# Fitting a minibinder to plant formate dehydrogenase

The site on this flowering-plant formate dehydrogenase posed a mixed chemical problem: a strand edge offering backbone hydrogen bonds lay beside a helix whose nonpolar side chains were bordered by charges. A 71-residue minibinder met it with its own first strand and helix. All structures and outcomes were computed, and none was confirmed by experiment.

Target sequence: MSRQKGSKGQNLQLLLTAGIGSDHVDLNAAAAAGLTVAEVTGSNVVSVAEDELMRILILVRNFLPGHHQVISGEWNVAGIAHRAYDLEGKTVGTVGCGRIGKLLLQRLKPFNCNTLYHDRIKMDPELENQIGAKFEEDLDAMLPKCDIIVINTPLTDKTRGLFDKDRIAKCKKGVLIVNNARGAIMETQAVADACSSGHIAGYSGDVWNPQPAPKDHPWRYMPNQAMTPHISGTTIDAQLRYAAGVKDMLERYFKGEDFPAQNYIVKEGQLASQYR

Starting binder: GERVIIIEFDDPPDKFSLKEIIKVVKEIREEFKDDDDDDDDDDIEEKMKRIEIRIKDEDDEIEEIVKILFE

Predicted complex (target, then binder):
Amino acid sequence: MSRQKGSKGQNLQLLLTAGIGSDHVDLNAAAAAGLTVAEVTGSNVVSVAEDELMRILILVRNFLPGHHQVISGEWNVAGIAHRAYDLEGKTVGTVGCGRIGKLLLQRLKPFNCNTLYHDRIKMDPELENQIGAKFEEDLDAMLPKCDIIVINTPLTDKTRGLFDKDRIAKCKKGVLIVNNARGAIMETQAVADACSSGHIAGYSGDVWNPQPAPKDHPWRYMPNQAMTPHISGTTIDAQLRYAAGVKDMLERYFKGEDFPAQNYIVKEGQLASQYR
Amino acid sequence: GERVIIIEFDDPPDKFSLKEIIKVVKEIREEFKDDDDDDDDDDIEEKMKRIEIRIKDEDDEIEEIVKILFE
Repeated sequence: MSRQKGSKGQNLQLLLTAGIGSDHVDLNAAAAAGLTVAEVTGSNVVSVAEDELMRILILVRNFLPGHHQVISGEWNVAGIAHRAYDLEGKTVGTVGCGRIGKLLLQRLKPFNCNTLYHDRIKMDPELENQIGAKFEEDLDAMLPKCDIIVINTPLTDKTRGLFDKDRIAKCKKGVLIVNNARGAIMETQAVADACSSGHIAGYSGDVWNPQPAPKDHPWRYMPNQAMTPHISGTTIDAQLRYAAGVKDMLERYFKGEDFPAQNYIVKEGQLASQYR
Repeated sequence: GERVIIIEFDDPPDKFSLKEIIKVVKEIREEFKDDDDDDDDDDIEEKMKRIEIRIKDEDDEIEEIVKILFE
């Protein structure tokens, strides 16, 4: 079918990657070149889900202002407590419900909060009942119900700028937002403006647009942010799982064994069925 | 041509993660290095030359490359 062609004395046979974004790999060119492209998947999903729960609690409990008081020599309990809440009884909605979203919903169960999810596809009914989450087919109908919104959708042409000024306005006043997915899902200035007005009562995440964040990035200075560098998937445990995944896939490759089917993006010049 | 495998990191790992990947790649090289058969000298183009570990920056540009040779 397509001609396999070496370039400048190299025959690239295998590309192992942590993931394929919509804008950085030409999968058709990789297929035409006869390459195998595979993803080392799942190594950090637990880490990200745990980080999301941590950020929910940091925002709900007003933790960072309390910590800053102590290290700056202050002691003003009322200044912390005035917007500190329990998570129990609150409504948490995830936008996107893939592996990370499902793990988060499972971890929220013992907190006795109300959990909602929006995705293109409803999860398996047995799993949905086990988790105790409610499907919301209409994103804009879900937003005013949520005390906390967590972004767990991939970045695509459809989700770029998904949270603009108009959509943020549909959120409940005083909403808390956690985003460990991608910075470009949010309109940067719209978020900063909403934090400044108090419509967003707190924003936390580890993803920025752009990354690294320039010194004048408005999210560095917007009120009530609990941001970090991009670290939610970067634990020692996740890094060890990634190394183990690389080892397993390289061993399979050199032994002539297949990868698990879900790990292929391009197999020997053919796009995997989920990418066609 | 030369056979090459590329392993890409999104976001720079700390030294711990990079050391673990390098260790894994070196173990693979040693495990499969002895599959070299003198009877296969005429098919030398099929031999694995190297594995590259590529570290990308935030713009998906290559920031650092570690090469582990199979020669």

Each round was compared with the template, the best design up to then. Swapped residues belong to the binder, and the residues they touched belong to the target.

## The rim and the paired strand

Round 1 put lysine in place of Asp11, which had no steady contact, and glutamine in place of Glu27, which formed a salt bridge with Lys247. Predicted recognition of the target about equalled the template's, and neither swap was kept. Lys11 rested on His230, while Gln27 only grazed Lys247. The salt bridge was perhaps dispensable, or its loss offset.

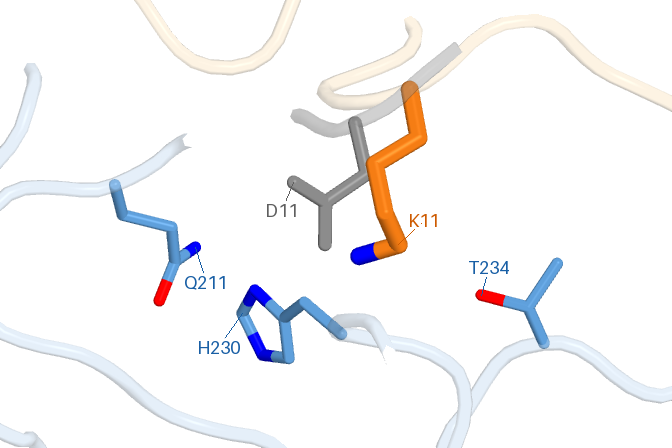
Lysine in place of Asp11 near target Gln211, His230 and Thr234, with the old side chain gray, the new orange and target residues blue. The close-ups each come from a single predicted structure, whose polar contacts are dashed; the text follows the consensus of the predictions, so the two can differ.

Round 2 put asparagine in place of Val4, whose backbone paired with Asn11 and Gln13, with leucine for Asp11 and tyrosine for Arg50, both without steady contacts. Predicted binding worsened. No reliable pose emerged, though asparagine's weak preference for strands may have mattered.

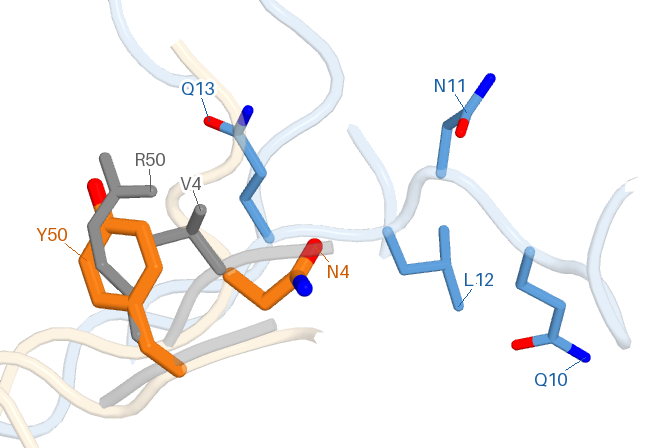
Asparagine in place of Val4 and tyrosine in place of Arg50, with target Gln10 through Gln13.

Round 3 put phenylalanine in place of Glu8, which touched Leu15 and hydrogen-bonded through its backbone to Leu16 and Tyr242. Methionine replaced Phe32, which lay against Phe254 and Lys255, and threonine replaced Glu58, which touched Gln211. With these swaps, the complex was expected to be less stable. Its geometry was too uncertain to single out a cause.

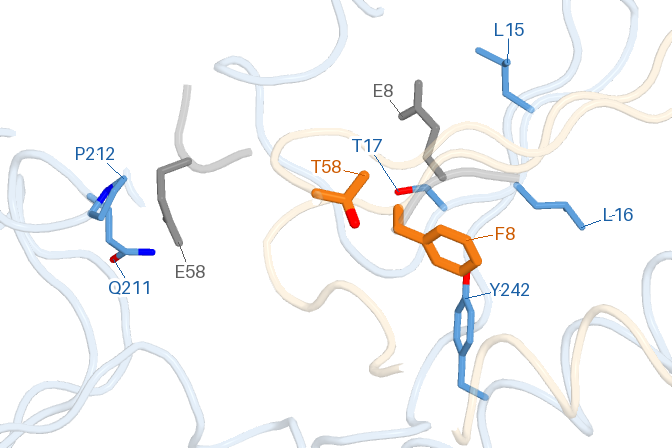
Phenylalanine in place of Glu8 and threonine in place of Glu58, with target Leu15, Leu16, Gln211 and Tyr242.

Round 4 again put phenylalanine in place of Glu8, now with tyrosine for Asp14, which brushed Gln239, and valine for Phe70, which touched Phe254. Introducing them lowered predicted affinity and left the pose unresolved. Phe8, common to both rounds, became a suspect, although it was never tested alone.

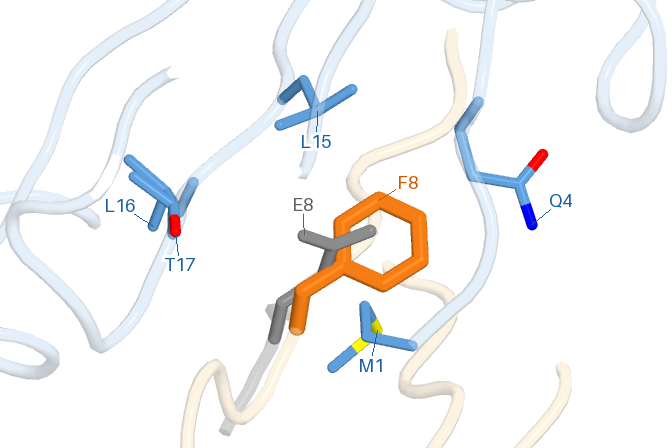
Phenylalanine in place of Glu8 near target Leu15, Leu16 and Thr17.

Round 5 put arginine in place of Ile7, which sat against Leu16 and Val246, with leucine for the salt-bridging Glu27 and valine for Glu58, beside Gln211. The predicted verdict was destabilizing for binding. No dependable pose resulted, but a charge among nonpolar side chains would plausibly be costly.

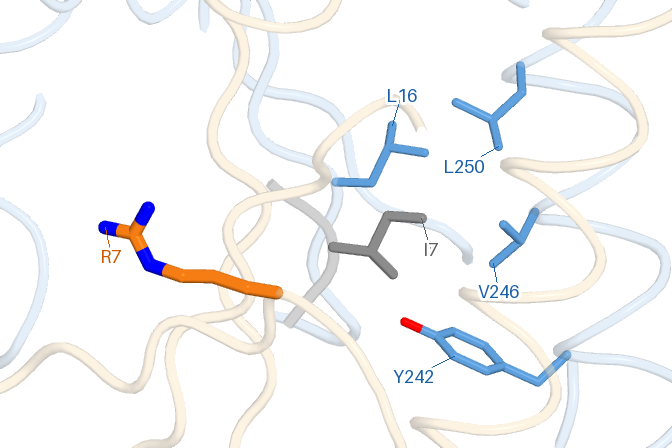
Arginine in place of Ile7, laid onto the template's pose, with target Leu16, Tyr242, Val246 and Leu250.

Round 6 put methionine in place of Ile5, which nestled among Leu14, Leu250, Tyr253 and Phe254. Asparagine replaced both Asp14, near Gln239, and Phe32, against Phe254 and Lys255. The computed effect on binding was unfavorable. The binder could not be placed with confidence, possibly because both ends of its packing around Phe254 had changed.

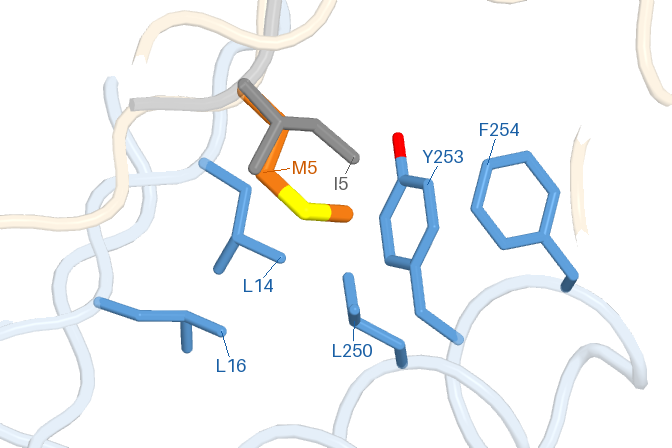
Methionine in place of Ile5 among target Leu14, Leu250, Tyr253 and Phe254.

## The binder's helix and its surroundings

Round 7 put leucine in place of Ser17, which touched Gln239, and glycine in place of Asp14, which only brushed it. Predicted recognition improved greatly, and this variant became the template. Leu17 lay against Gln239 and Tyr242 and made a backbone hydrogen bond to Gln239, while Gly14 had no steady contact. Binder Phe16 also reached Gln239, and Val24 reached Ala243. Leucine probably filled space that serine left open, though glycine may have helped the preceding loop turn.

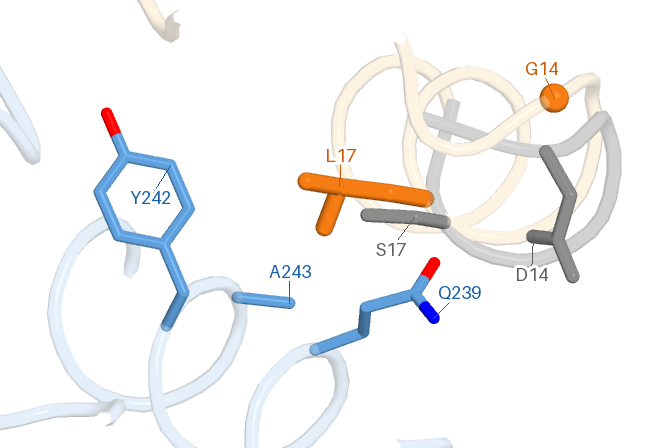
Leucine in place of Ser17 and glycine in place of Asp14, with target Gln239, Tyr242 and Ala243.

Round 8 put histidine in place of Phe32, by then touching Glu251, Phe254 and Lys255. Aspartate replaced Glu58, beside Gln211, and alanine replaced the noncontacting Gly1. Modelled binding worsened. His32 kept only Phe254, Asp58 scarcely reached Gln211, and Ala1 grazed Ser7 and Gly9. Like methionine and asparagine earlier, histidine may have covered this patch less well than phenylalanine.

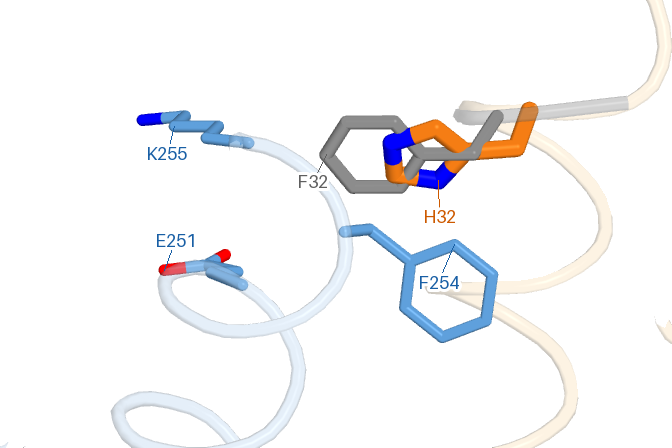
Histidine in place of Phe32 near target Glu251, Phe254 and Lys255.

Round 9 put glutamate in place of Ile6, which touched Leu12 and Leu15 and paired its backbone with Leu14 and Leu16. Lysine replaced Pro12, which had no steady contact. The resulting complex was predicted to be less stable. Glu6 kept the pairing but lost Leu15, and Lys12 found no partner. The pose shifted, costing binder Leu17 its hydrogen bond and its contact with Tyr242. Backbone pairing apparently needed nonpolar packing alongside it.

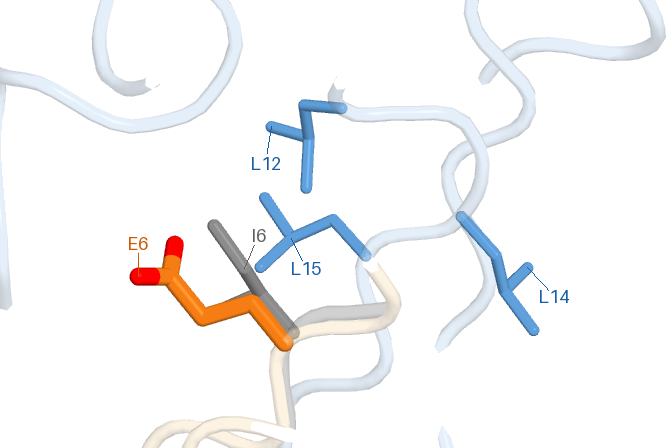
Glutamate in place of Ile6 beside target Leu12, Leu14 and Leu15.

Round 10 put tryptophan in place of Phe70, which touched Phe254, isoleucine in place of Phe9, which touched Tyr242, and glutamine in place of the noncontacting Glu45. Together they raised predicted affinity and were carried forward. Trp70 stayed on Phe254, Ile9 only skimmed Tyr242, and Gln45 remained out of contact. Binder Glu8 gained packing and a hydrogen bond with Thr17. Either the broader ring or a resettled strand could have explained the gain.

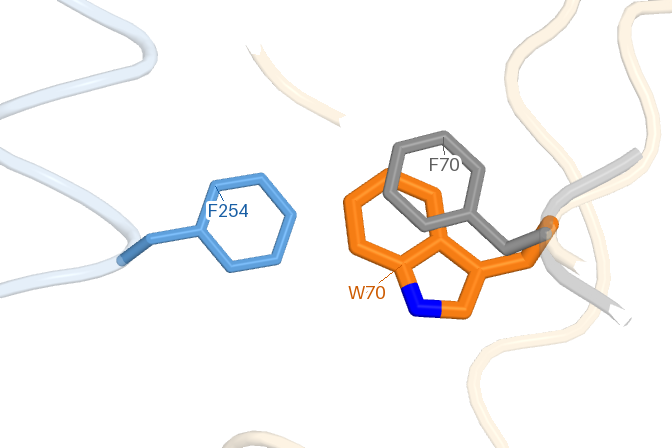
Tryptophan in place of Phe70 beside target Phe254.

## The nonpolar core and the strand ends

Round 11 put methionine in place of Ile7, then touching Val246, aspartate in place of Val24, which lay against Ala243, Val246 and Lys247, and serine in place of the noncontacting Asp43. The swaps were computed to be strongly destabilizing for binding. Met7 reached Leu16, Val246 and Leu250, Asp24 kept only Lys247, and Ser43 made no steady contact. A carboxylate facing nonpolar helix surface likely outweighed any benefit from methionine's reach.

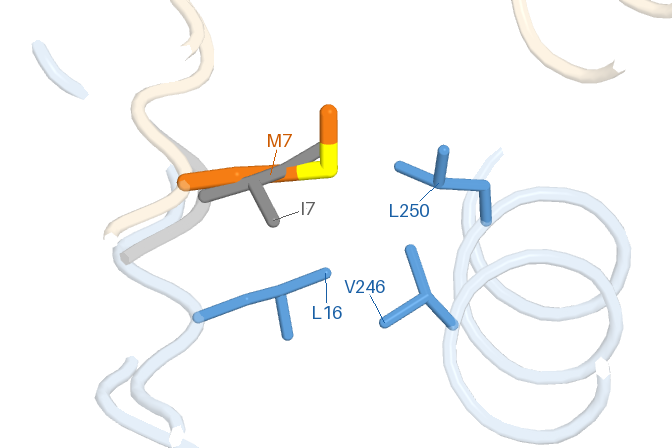
Methionine in place of Ile7 among target Leu16, Val246 and Leu250.

Round 12 put aspartate in place of Ile7, against Val246, threonine in place of Phe16, which covered Ile236, Gln239 and Leu240, and histidine in place of the noncontacting Asp40. The predicted effect on binding was highly unfavorable. The binder adopted a different pose, with Asp7 and His40 lacking steady contacts and Thr16 touching only Gln239. Stripping nonpolar bulk from both strand and helix probably dislodged it.

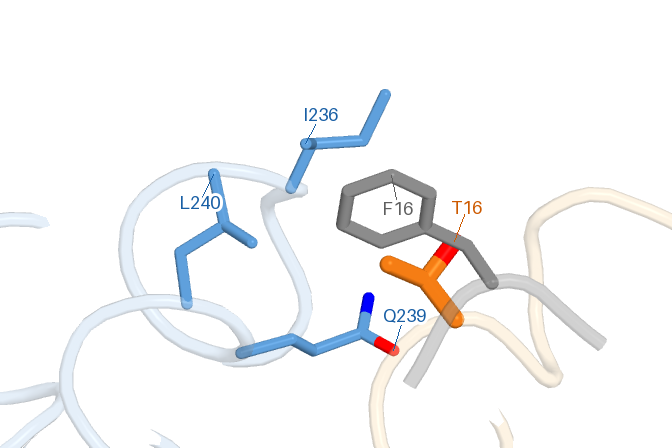
Threonine in place of Phe16 near target Ile236, Gln239 and Leu240.

Round 13 put lysine in place of both Arg3, then grazing Tyr253, and Pro12, grazing Thr234. Leucine replaced Lys56, which brushed Thr17 and Gly19. Predicted recognition improved, making this the template. Lys3 rested on Gln13, Lys12 skimmed His230 and Thr234, and Leu56 settled against Ile20 and His24. Binder Glu8 traded its bonds to Thr17 and Tyr242 for backbone pairing with Ala18 and a hydrogen bond to His24. Leucine's nonpolar contact and the longer pairing were plausible contributors. Lys12's presence here also pointed toward Glu6 as the trouble in round 9.

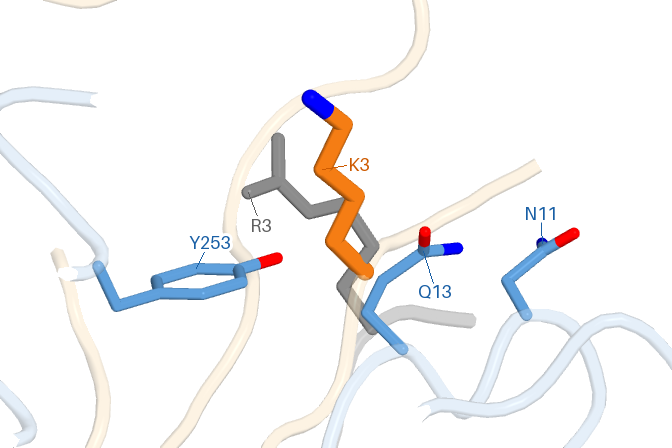
Lysine in place of Arg3 near target Asn11, Gln13 and Tyr253.

Round 14 put isoleucine in place of Val4, which paired with Asn11 and Gln13 and touched Leu12, and valine in place of Ile28, which touched Leu250, Glu251 and Phe254. Predicted binding held about level, and the template stayed. Ile4 added Gln10 and Val28 lost Glu251. Both remained branched and nonpolar, which presumably preserved the fit.

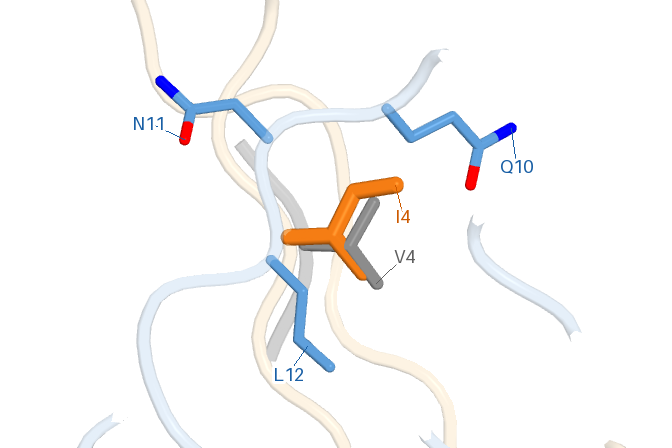
Isoleucine in place of Val4 beside target Gln10, Asn11 and Leu12.

Round 15 put tryptophan in place of Ile5, set among Leu14, Leu250, Tyr253 and Phe254, and asparagine in place of the noncontacting Arg54. The complex was expected to be far less stable. Trp5 kept Leu14 and Tyr253, hydrogen-bonding to the latter, but lost Leu250 and Phe254, while Asn54 made no steady contact. Binder Trp70 also left Phe254. The indole seemed too large for this pocket.

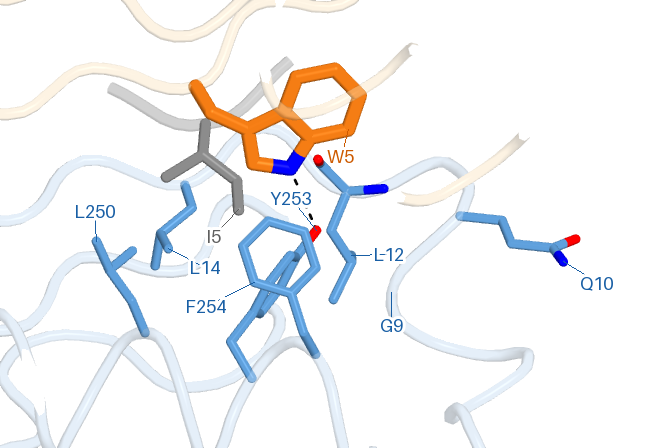
Tryptophan in place of Ile5 among target Leu14, Leu250, Tyr253 and Phe254.

## The whole interface

The best design came from round 13 and combined the swaps of rounds 7, 10 and 13. It was predicted to bind far better than the start, with a confidently modelled interface.

Final binder: GEKVIIIEIDDKPGKFLLKEIIKVVKEIREEFKDDDDDDDDDDIQEKMKRIEIRILDEDDEIEEIVKILWE

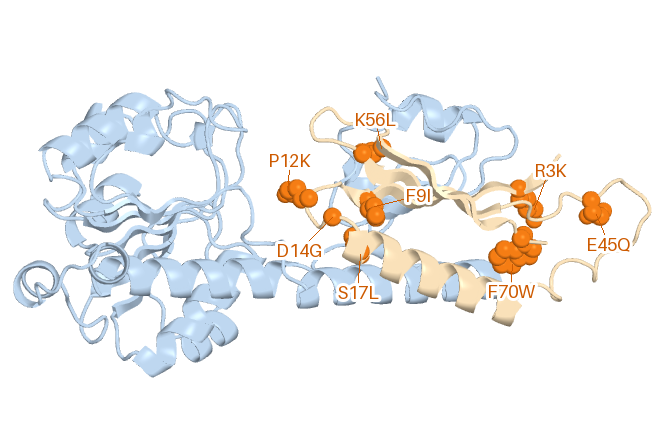
The final complex, with the target pale blue, the binder pale orange and side chains that differ from the start as orange spheres.

The predictions favored a binder strand whose positions 4, 6 and 8 paired with the target's edge from Asn11 to Ala18. Branched nonpolar side chains suited positions 4 through 7, and glutamate at 8 reached His24. Along the binder's helix, they favored Phe16 over Ile236 and Leu240, Leu17 against Gln239, and aliphatic residues at 21, 24 and 28 along the target's Ala243 to Phe254. Aromatic rings at 32 and 70 flanked Phe254, and Leu56 covered Ile20.

Since swaps always came in groups, individual assignments remained inferences. The predictions argued against charges at binder positions 6, 7 and 24, smaller polar residues at 16 and 32, phenylalanine at 8 and tryptophan at 5.